Engineer: What surface of the target does the binder cover?

Analyst: A helical face of a peroxiredoxin from Pseudomonadota, where positively charged side chains lie among nonpolar and polar ones. The binder is a nanobody of 117 residues. The structures and binding effects here are model predictions, and none is an experimental result.

Engineer: Here is the target sequence: MNDGGADTAPNPMQLMLSALGACTAITLHMYAGRKQWPLSHVDVDLQLNPEGKPADANQITRSITLHGELDDEQRQRLLQIANACPVHKLLEGKVSIPTALTEAAQA

And here is the starting nanobody: QVQLQESGGGLVQAGGSLRLSCKASGIRDSIFEFTWYRQAPGKERELVALILDGGGTYTVDSVKGRFTISRDNVQNTVYLEMNNLKPEDTAVYYCNAEASETGKEYWGQGTQVTVSS

Co-folded model of the target and the binder:
């Protein structure tokens, strides 16, 4: 690891993956909390195109480790809920990004 | 008393569309989670889709891209829009609701969906 660190800030794609990871963890903790299920900690590992970029699309793999005294049904439901997080839904869907220049106010 | 009433089932040809509704009446509590399940004859009940009060959704892979779950929190109603229906989608569809504060689950009586080839 470089000791300076400042020159090696995460690239924009890494920041996007971090947002998905955070959204995943927050959603799982919220859901388990509401169910009073004993989820203590979530590790989320995300990789962009680990097998190389497919011709038509990008692939994000998400590996989730659930810590706590959870049974198989709880673990399966939490896996399903990971797919319900808002950032996951945004990345999975079609996105329109209308773009325009704005003019500075005339003074 | 909370009651769940499904509607919108019926007979449809393959490739057709149906829209299921499930209205939760008698609610004094908000609904944390609506879930659609289905059960075909001789098979176990399976999850189809769910939607949380914050809008997060999950849809099982076998119907992803064809079925869409949504909810109307003002009317306490969950919907399942089913497009490009296949004979394999034939089942009784059940609505389940879990209340936010009590954690209590409620089940509808089910609505039959039959997809002819």
């Amino acid at each position: 690891m470089n000791d300076g660190g400042a020159d090696t800030a995460p690239n924009p794609m890494q920041l996007m993956l971090s947002a998905l990871g955070a959204c995943t963890a927050i959603t799982l903790h919220m859901y388990a909390g509401r169910k009073q299920w004993p989820l203590s900690h979530v590790d989320v590992d995300l990789q962009l195109n680990p097998e190389g970029k497919p011709a038509d699309a990008n692939q994000i793999t998400r590996s989730i480790t659930l810590h706590g005294e959870l049974d198989d049904e709880q673990r399966q439901r939490l896996l399903q809920i990971a797919n319900a997080c808002p950032v996951h839904k945004l990345l999975e869907g079609k996105v329109s990004i209308p773009t325009a220049l704005t003019e500075a106010a005339q003074a | 008393q909370v009651q769940l009433q499904e509607s919108g089932g019926g007979l449809v040809q393959a490739g057709g569309s149906l829209r299921l509704s499930c209205k939760a009446s008698g609610i004094r509590d908000s609904i944390f989670e609506f879930t659609w399940y289905r059960q075909a004859p001789g098979k176990e009940r399976e999850l189809v889709a769910l939607i949380l009060d914050g809008g997060g959704t999950y849809t099982v892979d076998s119907v992803k891209g064809r079925f869409t779950i949504s909810r109307d929190n003002v009317q306490n109603t969950v919907y399942l829009e089913m497009n490009n229906l296949k004979p394999e989608d034939t089942a009784v569809y059940y609505c389940n609701a879990e209340a936010s504060e009590t954690g209590k689950e409620y089940w509808g009586q089910g609505t039959q969906v039959t997809v002819s080839s």

How do they meet?

Analyst: With each chain numbered sequentially, not by an antibody scheme, the binder's CDR1 places F32 and E33 against the target's Y31 and nearby basic residues. CDR2 lies across the target's I81, Q80 and N83, and E98 in CDR3 pairs with the target's K35. Every mutation is in the binder, and each candidate is compared with the template, the best design so far.

Engineer: Briefly, what does L50D do to binding?

Analyst: No effect is predicted, so the template stays. In CDR2, leucine packs against the target's R77 and I81. Aspartate instead forms salt bridges with K35 and R77, and packs against and hydrogen-bonds to Y31, with the nanobody in a different pose. The new polar contacts seem only to compensate for what is given up.

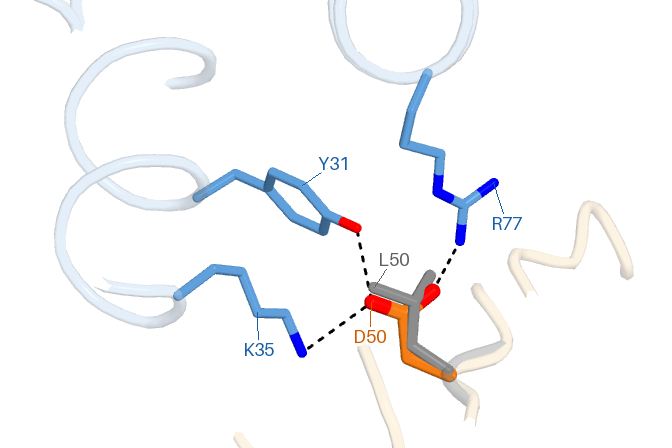
L50D near the target's Y31, K35 and R77, with the old binder laid onto the new pose, the old side chain gray, the new one orange and target residues blue. Each close-up shows one of several predicted models, with close polar atoms joined by dashes; some don't hold up in repeat predictions, and the text doesn't count them.

Engineer: Is L50I an upgrade over the template?

Analyst: Yes, it's a predicted upgrade and becomes the template. Isoleucine touches the same target residues as leucine, R77 and I81. Its branch lies closer to the backbone and may fit more snugly, but the contacts alone don't explain the gain.

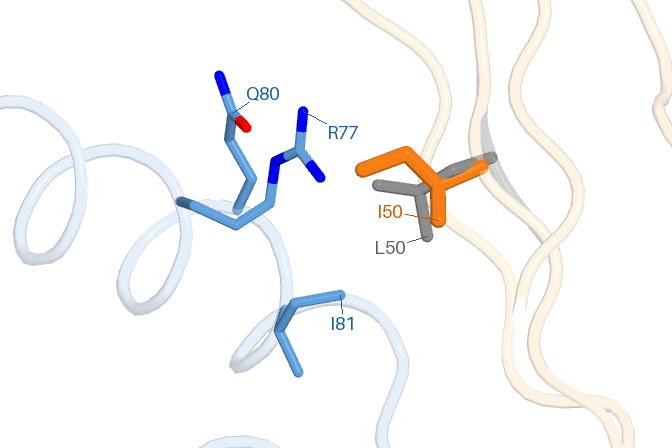
L50I beside the target's R77, Q80 and I81.

Engineer: Is Y58N worth synthesizing if I want tighter binding?

Analyst: No, it is expected to bind worse. This CDR2 tyrosine rests on the target's Q80 and N83. Asparagine keeps both contacts and adds a hydrogen bond to Q80, but the binder's K64 loses its salt bridge with the target's E92. That loss may outweigh the new bond.

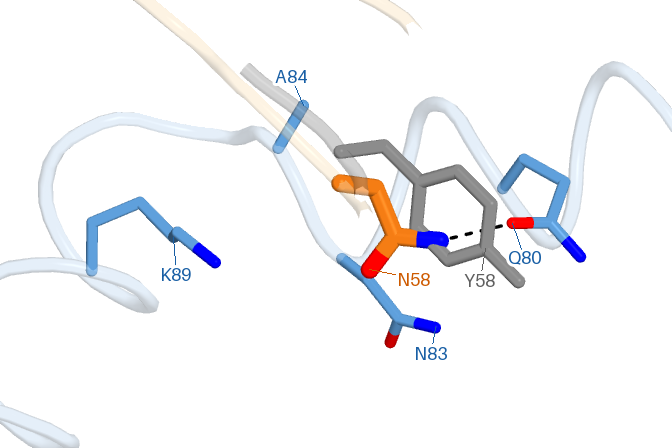
Y58N with the target's Q80, N83, A84 and K89.

Engineer: What would Y58R do to target engagement?

Analyst: Engagement is predicted to weaken. Where tyrosine lies against the target's Q80 and N83, arginine finds no lasting contact, and the nanobody adopts another pose. A long, positive side chain may be unwelcome on a face already rich in positive charge.

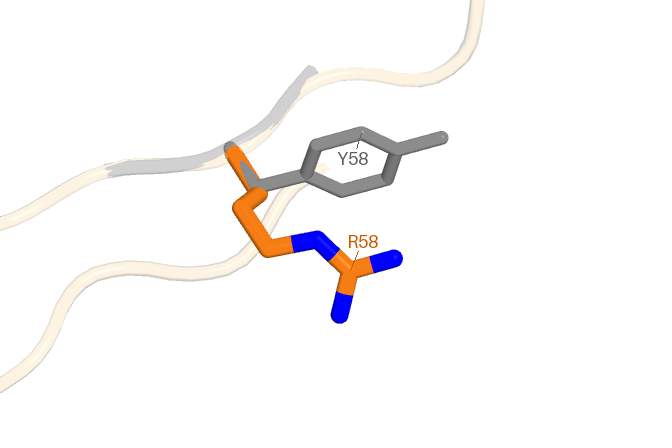
Y58R, with the old binder laid onto the new pose and no target residue close enough to draw.

Engineer: Is the effect of L52W on affinity positive, negative or null?

Analyst: Strongly negative, by prediction. This CDR2 leucine packs on the target's Y31 and I81. Tryptophan keeps those and reaches T27 and A84, but the binder's F32 loses touch with the target's M30. The bulky ring may disturb the neighboring fit, so touching more of the target isn't necessarily a gain.

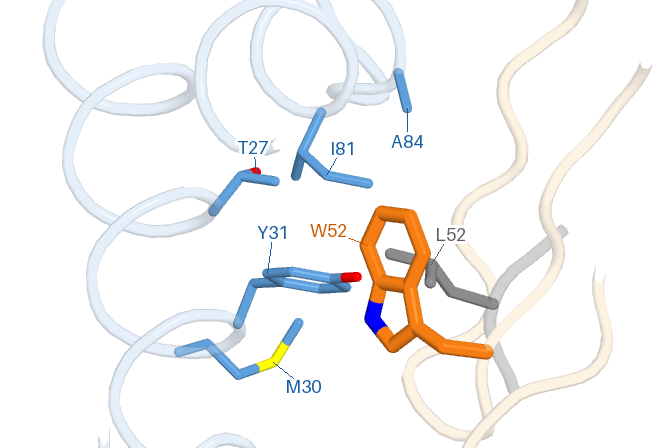
L52W among the target's T27, M30, Y31, I81 and A84.

Engineer: In brief, F32L with G56R, and binding?

Analyst: The pair is predicted to impair it severely. In the template, F32 lies against the target's M30, Y31, R34 and K35, while G56 in CDR2 only grazes A84. The candidate has no reliable pose, so its contacts can't be read, and this result alone can't divide the blame.

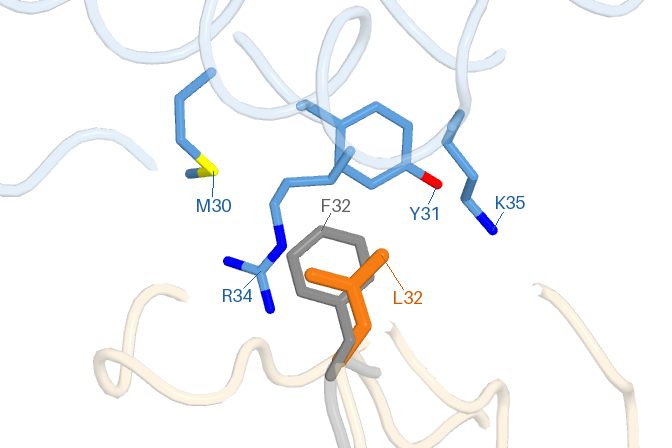
F32L near the target's M30, Y31, R34 and K35, with the variant laid onto the earlier design's pose.

Engineer: Is F32L by itself an upgrade?

Analyst: No, it's a large predicted downgrade. Leucine still reaches the target's R34 and K35 but loses M30 and Y31. The broad, flat phenyl ring apparently covers this patch in a way leucine can't. F32L could therefore account for the previous result without any help from G56R.

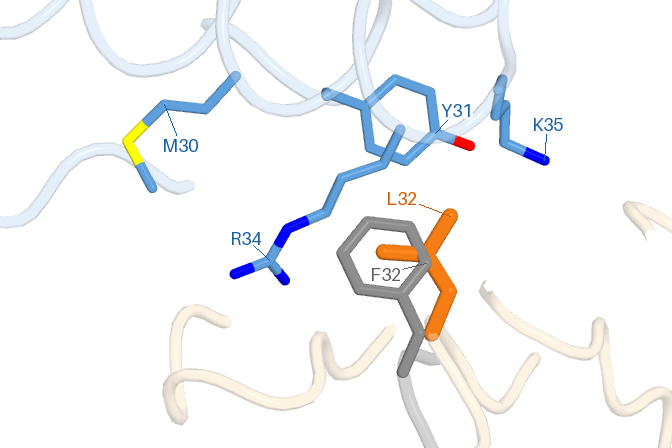
F32L against the target's M30, Y31, R34 and K35.

Engineer: Would T57A be worth making for tighter binding?

Analyst: Probably not, since predicted binding is about the same. Threonine and alanine at this CDR2 position both only brush the target's N83, A84 and K89. The threonine side chain seems to contribute little in this template, which stays as it is.

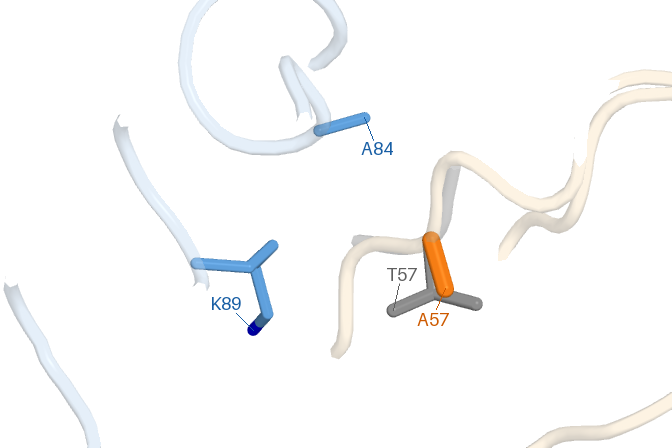
T57A near the target's A84 and K89.

Engineer: Predict the consequence of G56M for engagement.

Analyst: Stronger engagement is expected, and this becomes the template. Glycine has no side chain and hardly meets the target's A84. Methionine extends onto T27, A84 and P86, and the backbone of the binder's T57 gains a hydrogen bond to the target's K89. A flexible, nonpolar chain plausibly fills unused space and steadies the loop.

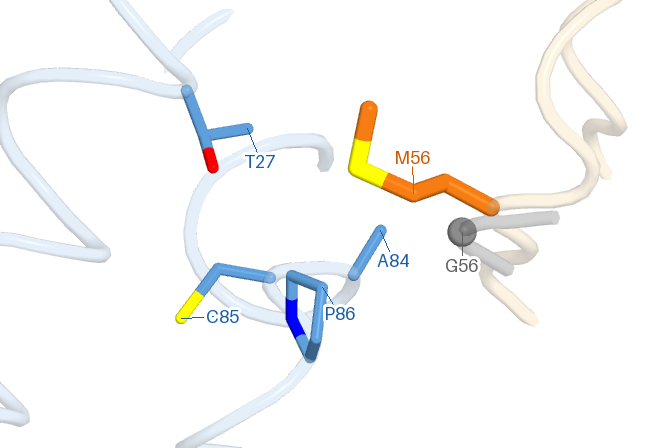
G56M with the target's T27, A84, C85 and P86.

Engineer: For G54N with Y58T, is the effect on affinity positive, negative or null?

Analyst: The predicted effect is positive, and both mutations join the template. In CDR2, G54 has no stable contact, while asparagine just grazes the target's M30. At position 58, threonine packs on the target's N83 and A84, where tyrosine used Q80 and N83. A compact side chain may sit well there, but neither mutation appears alone, so the credit is shared.

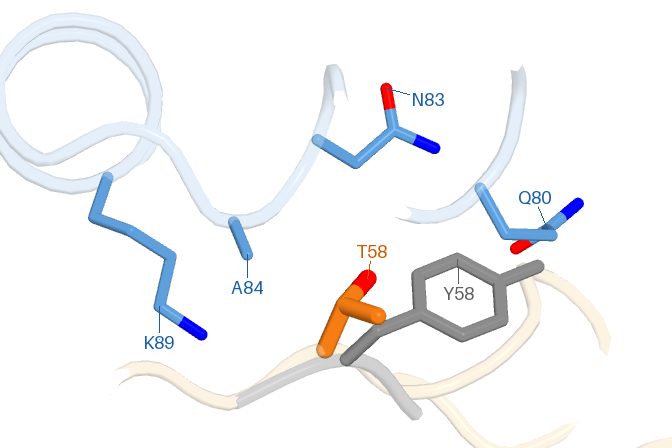
Y58T beside the target's Q80, N83, A84 and K89.

Engineer: Briefly, how do E33D and D53R together affect binding?

Analyst: They sharply impair it in the prediction. The template's E33 packs against and hydrogen-bonds to the target's Y31 and forms salt bridges with K35 and R77. Its D53, in CDR2, pairs with the target's R34. The candidate shortens one acid, reverses the other's charge and yields no trustworthy pose. Repulsion from R34 is plausible, though not isolated.

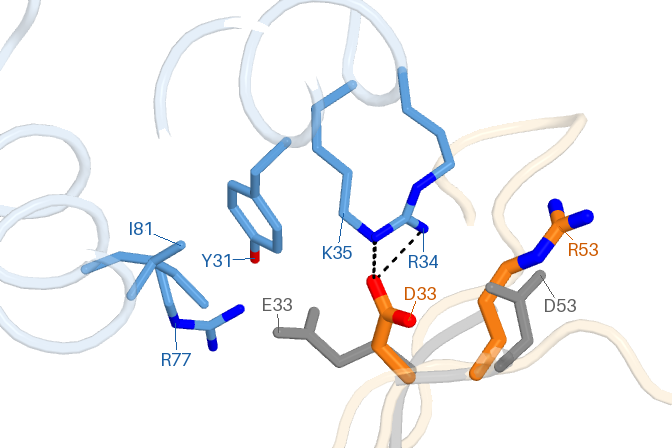
E33D and D53R with the target's Y31, R34, K35, R77 and I81.

Engineer: Is E33D with D53E an upgrade over the template?

Analyst: No, it's a steep predicted downgrade. Both acids keep their salt bridges, and D33 still hydrogen-bonds to the target's Y31 but no longer packs against it. The binder's T35 gains a hydrogen bond to the target's R77, while its M56 trades the target's P86 for A84. Side-chain length seems to matter along with charge, though either mutation could be responsible.

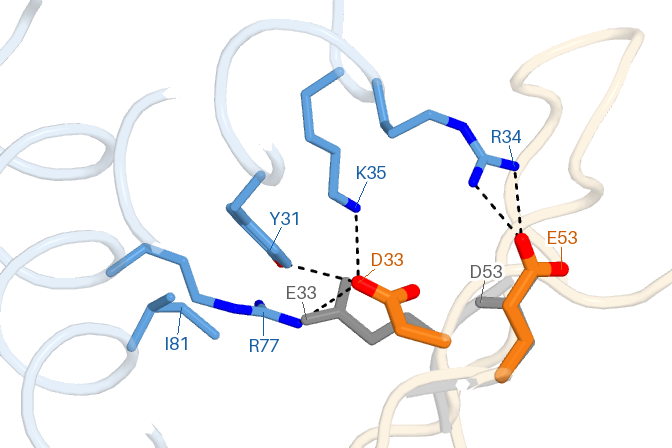
E33D and D53E near the target's Y31, R34, K35, R77 and I81.

Engineer: Is S100F worth synthesizing for tighter binding?

Analyst: No, it is predicted to bind far worse. This CDR3 serine makes only glancing contact with the target's R34, and with phenylalanine the complex has no dependable pose. The ring may crowd the interface edge or reshape the loop, but there are no contacts to confirm either.

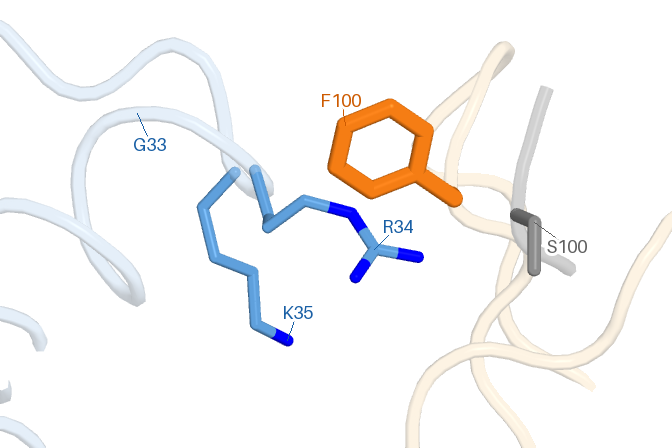
S100F near the target's G33, R34 and K35, with the variant laid onto the earlier design's pose.

Engineer: What do you expect from E33R for engagement?

Analyst: Much weaker engagement is predicted. Glutamate sits against the target's Y31 and pairs with K35 and R77, whereas the arginine candidate has no convincing pose. The likely reason is that a positive charge now faces the positive residues the acid used to attract.

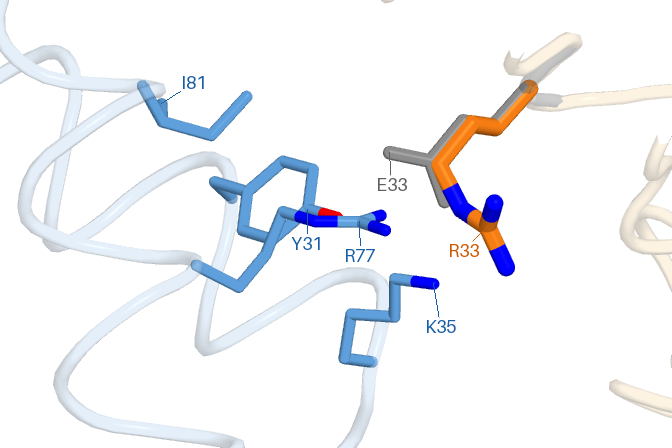
E33R near the target's Y31, K35, R77 and I81, with the variant laid onto the earlier design's pose.

Engineer: Is L52N with T58D positive, negative or null for affinity?

Analyst: Heavily negative, as modelled. In the template, L52 packs on the target's Y31, and T58 on N83 and A84. With both replaced, no pose is reliable. More polar groups may be costly to bury at these packing sites, but the separate effects are unknown.

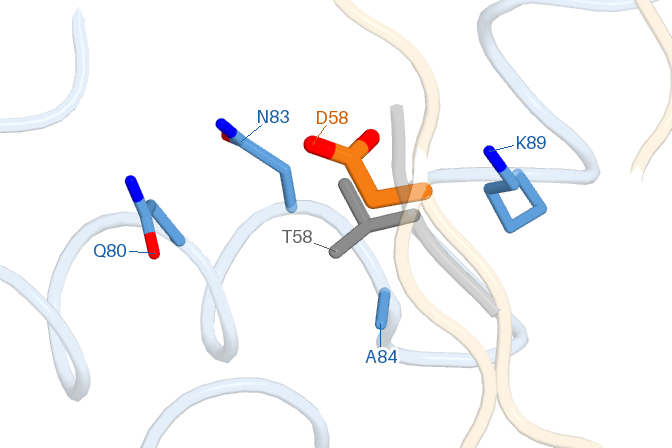
T58D beside the target's Q80, N83, A84 and K89.

Engineer: In short, I50R with T58S, and binding?

Analyst: Predicted binding is greatly impaired. Isoleucine packs on the target's R77 and I81. Arginine gives up I81 and hydrogen-bonds to Q80, but it lies against R77, bringing like charges together. Serine exchanges threonine's packing on the target's N83 and A84 for a hydrogen bond to the Q80 backbone. The binder's framework Y37 also loses its hydrogen bond to R77. Repulsion is a reasonable suspect, although lost packing may contribute.

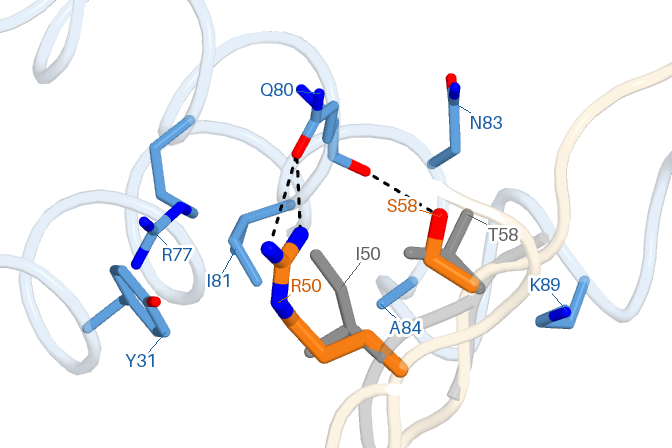
I50R and T58S among the target's Y31, R77, Q80, I81, N83, A84 and K89.

Engineer: Does T57S upgrade the template?

Analyst: No, it's predicted to be a sideways move, and threonine stays. Serine retains the backbone hydrogen bond to the target's K89 but drops threonine's additional bond to it. As with alanine earlier, the side chain here seems to matter little.

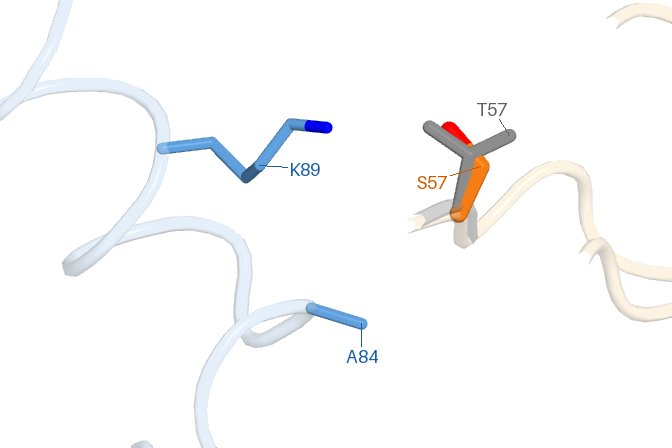
T57S near the target's A84 and K89.

Engineer: Should I synthesize T35S with S100L if I want tighter binding?

Analyst: No, much worse binding is expected. The binder's T35, in CDR1, skims the target's R77, and serine there has no steady contact. Leucine at 100 packs on the target's M30, where serine only brushed R34. The pose shifts, costing the binder's T57 a hydrogen bond to the target's K89, and its T58 the packing on N83. Bulk at 100 would fit the S100F result, but T35S can't be ruled out.

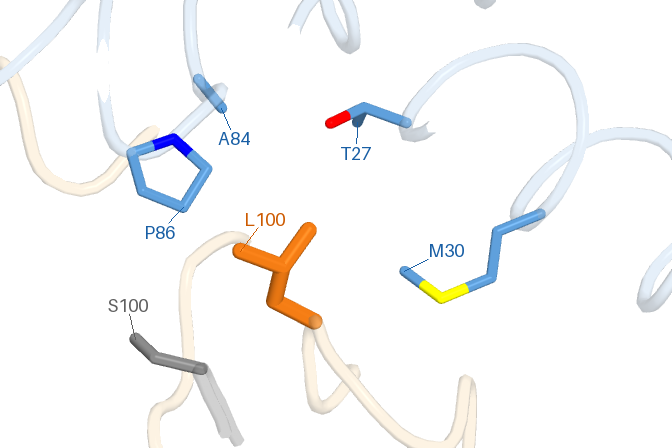
S100L near the target's T27, M30, A84 and P86, with the old binder laid onto the new pose.

Engineer: Predict the consequence of E33I for engagement.

Analyst: Far weaker engagement is predicted. Isoleucine still packs on the target's Y31 but loses glutamate's hydrogen bond to it and the salt bridges with K35 and R77. The binder's Y37 and I50 let go of R77, and its L52 leaves Y31. New contacts from the binder's T35, I50 and M56 to the target's R77, Q80 and A84, respectively, don't compensate. Packing without the acid appears insufficient.

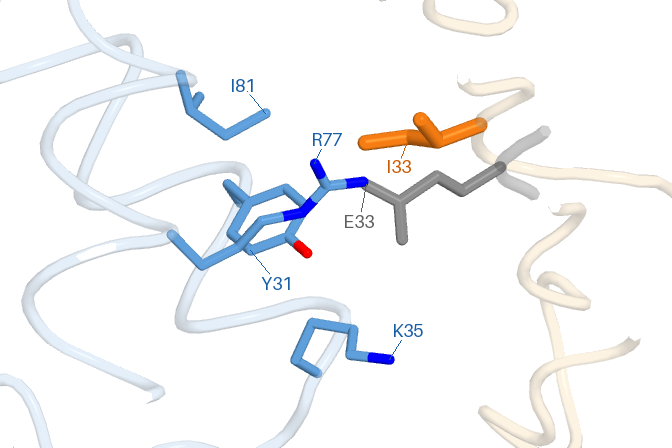
E33I with the target's Y31, K35, R77 and I81.

Engineer: Which design is best overall?

Analyst: The one carrying L50I, G54N, G56M and Y58T. It is predicted to bind far better than the start, with a confidently modelled interface.

Its sequence is: QVQLQESGGGLVQAGGSLRLSCKASGIRDSIFEFTWYRQAPGKERELVAIILDNGMTTTVDSVKGRFTISRDNVQNTVYLEMNNLKPEDTAVYYCNAEASETGKEYWGQGTQVTVSS

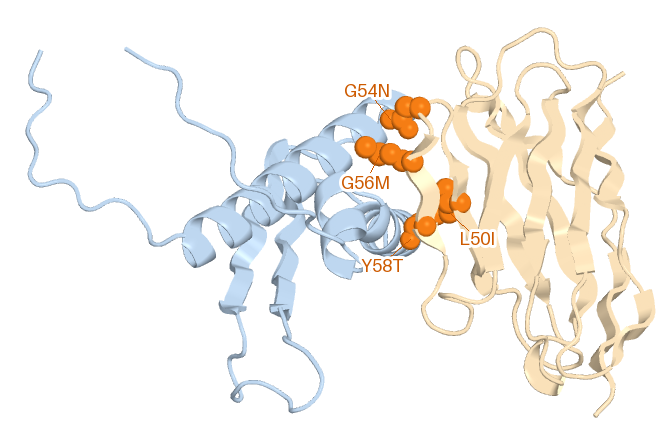
The whole final complex, with the target pale blue, the binder pale orange and side chains that differ from the start as orange spheres.

Engineer: So what does this target want from a binder?

Analyst: The predictions favor acids facing its basic residues. Glutamate at binder position 33 is central, reaching the target's K35 and R77 while resting on Y31. The binder's D53 and E98 pair with the target's R34 and K35. Its Y37 hydrogen-bonds to R77 and its K64 pairs with the target's E92, though Y37, K64 and E98 are never varied.

Around those charges, the predictions favor well-sized packing groups: phenylalanine at 32 against the target's Y31, R34 and K35, isoleucine at 50 on R77 and I81, leucine at 52 on Y31, and methionine at 56 on T27 and P86. Threonine at 58 is favored in combination with asparagine at 54. Position 57 tolerates the small side chains tried, with its backbone able to hold the target's K89.

They disfavor arginine close to this basic face, losing the ring at 32 or the acid at 33, changing the lengths of the acids at 33 and 53 together, and added bulk at 52 or 100. An extra contact seems to help only when the surrounding fit survives.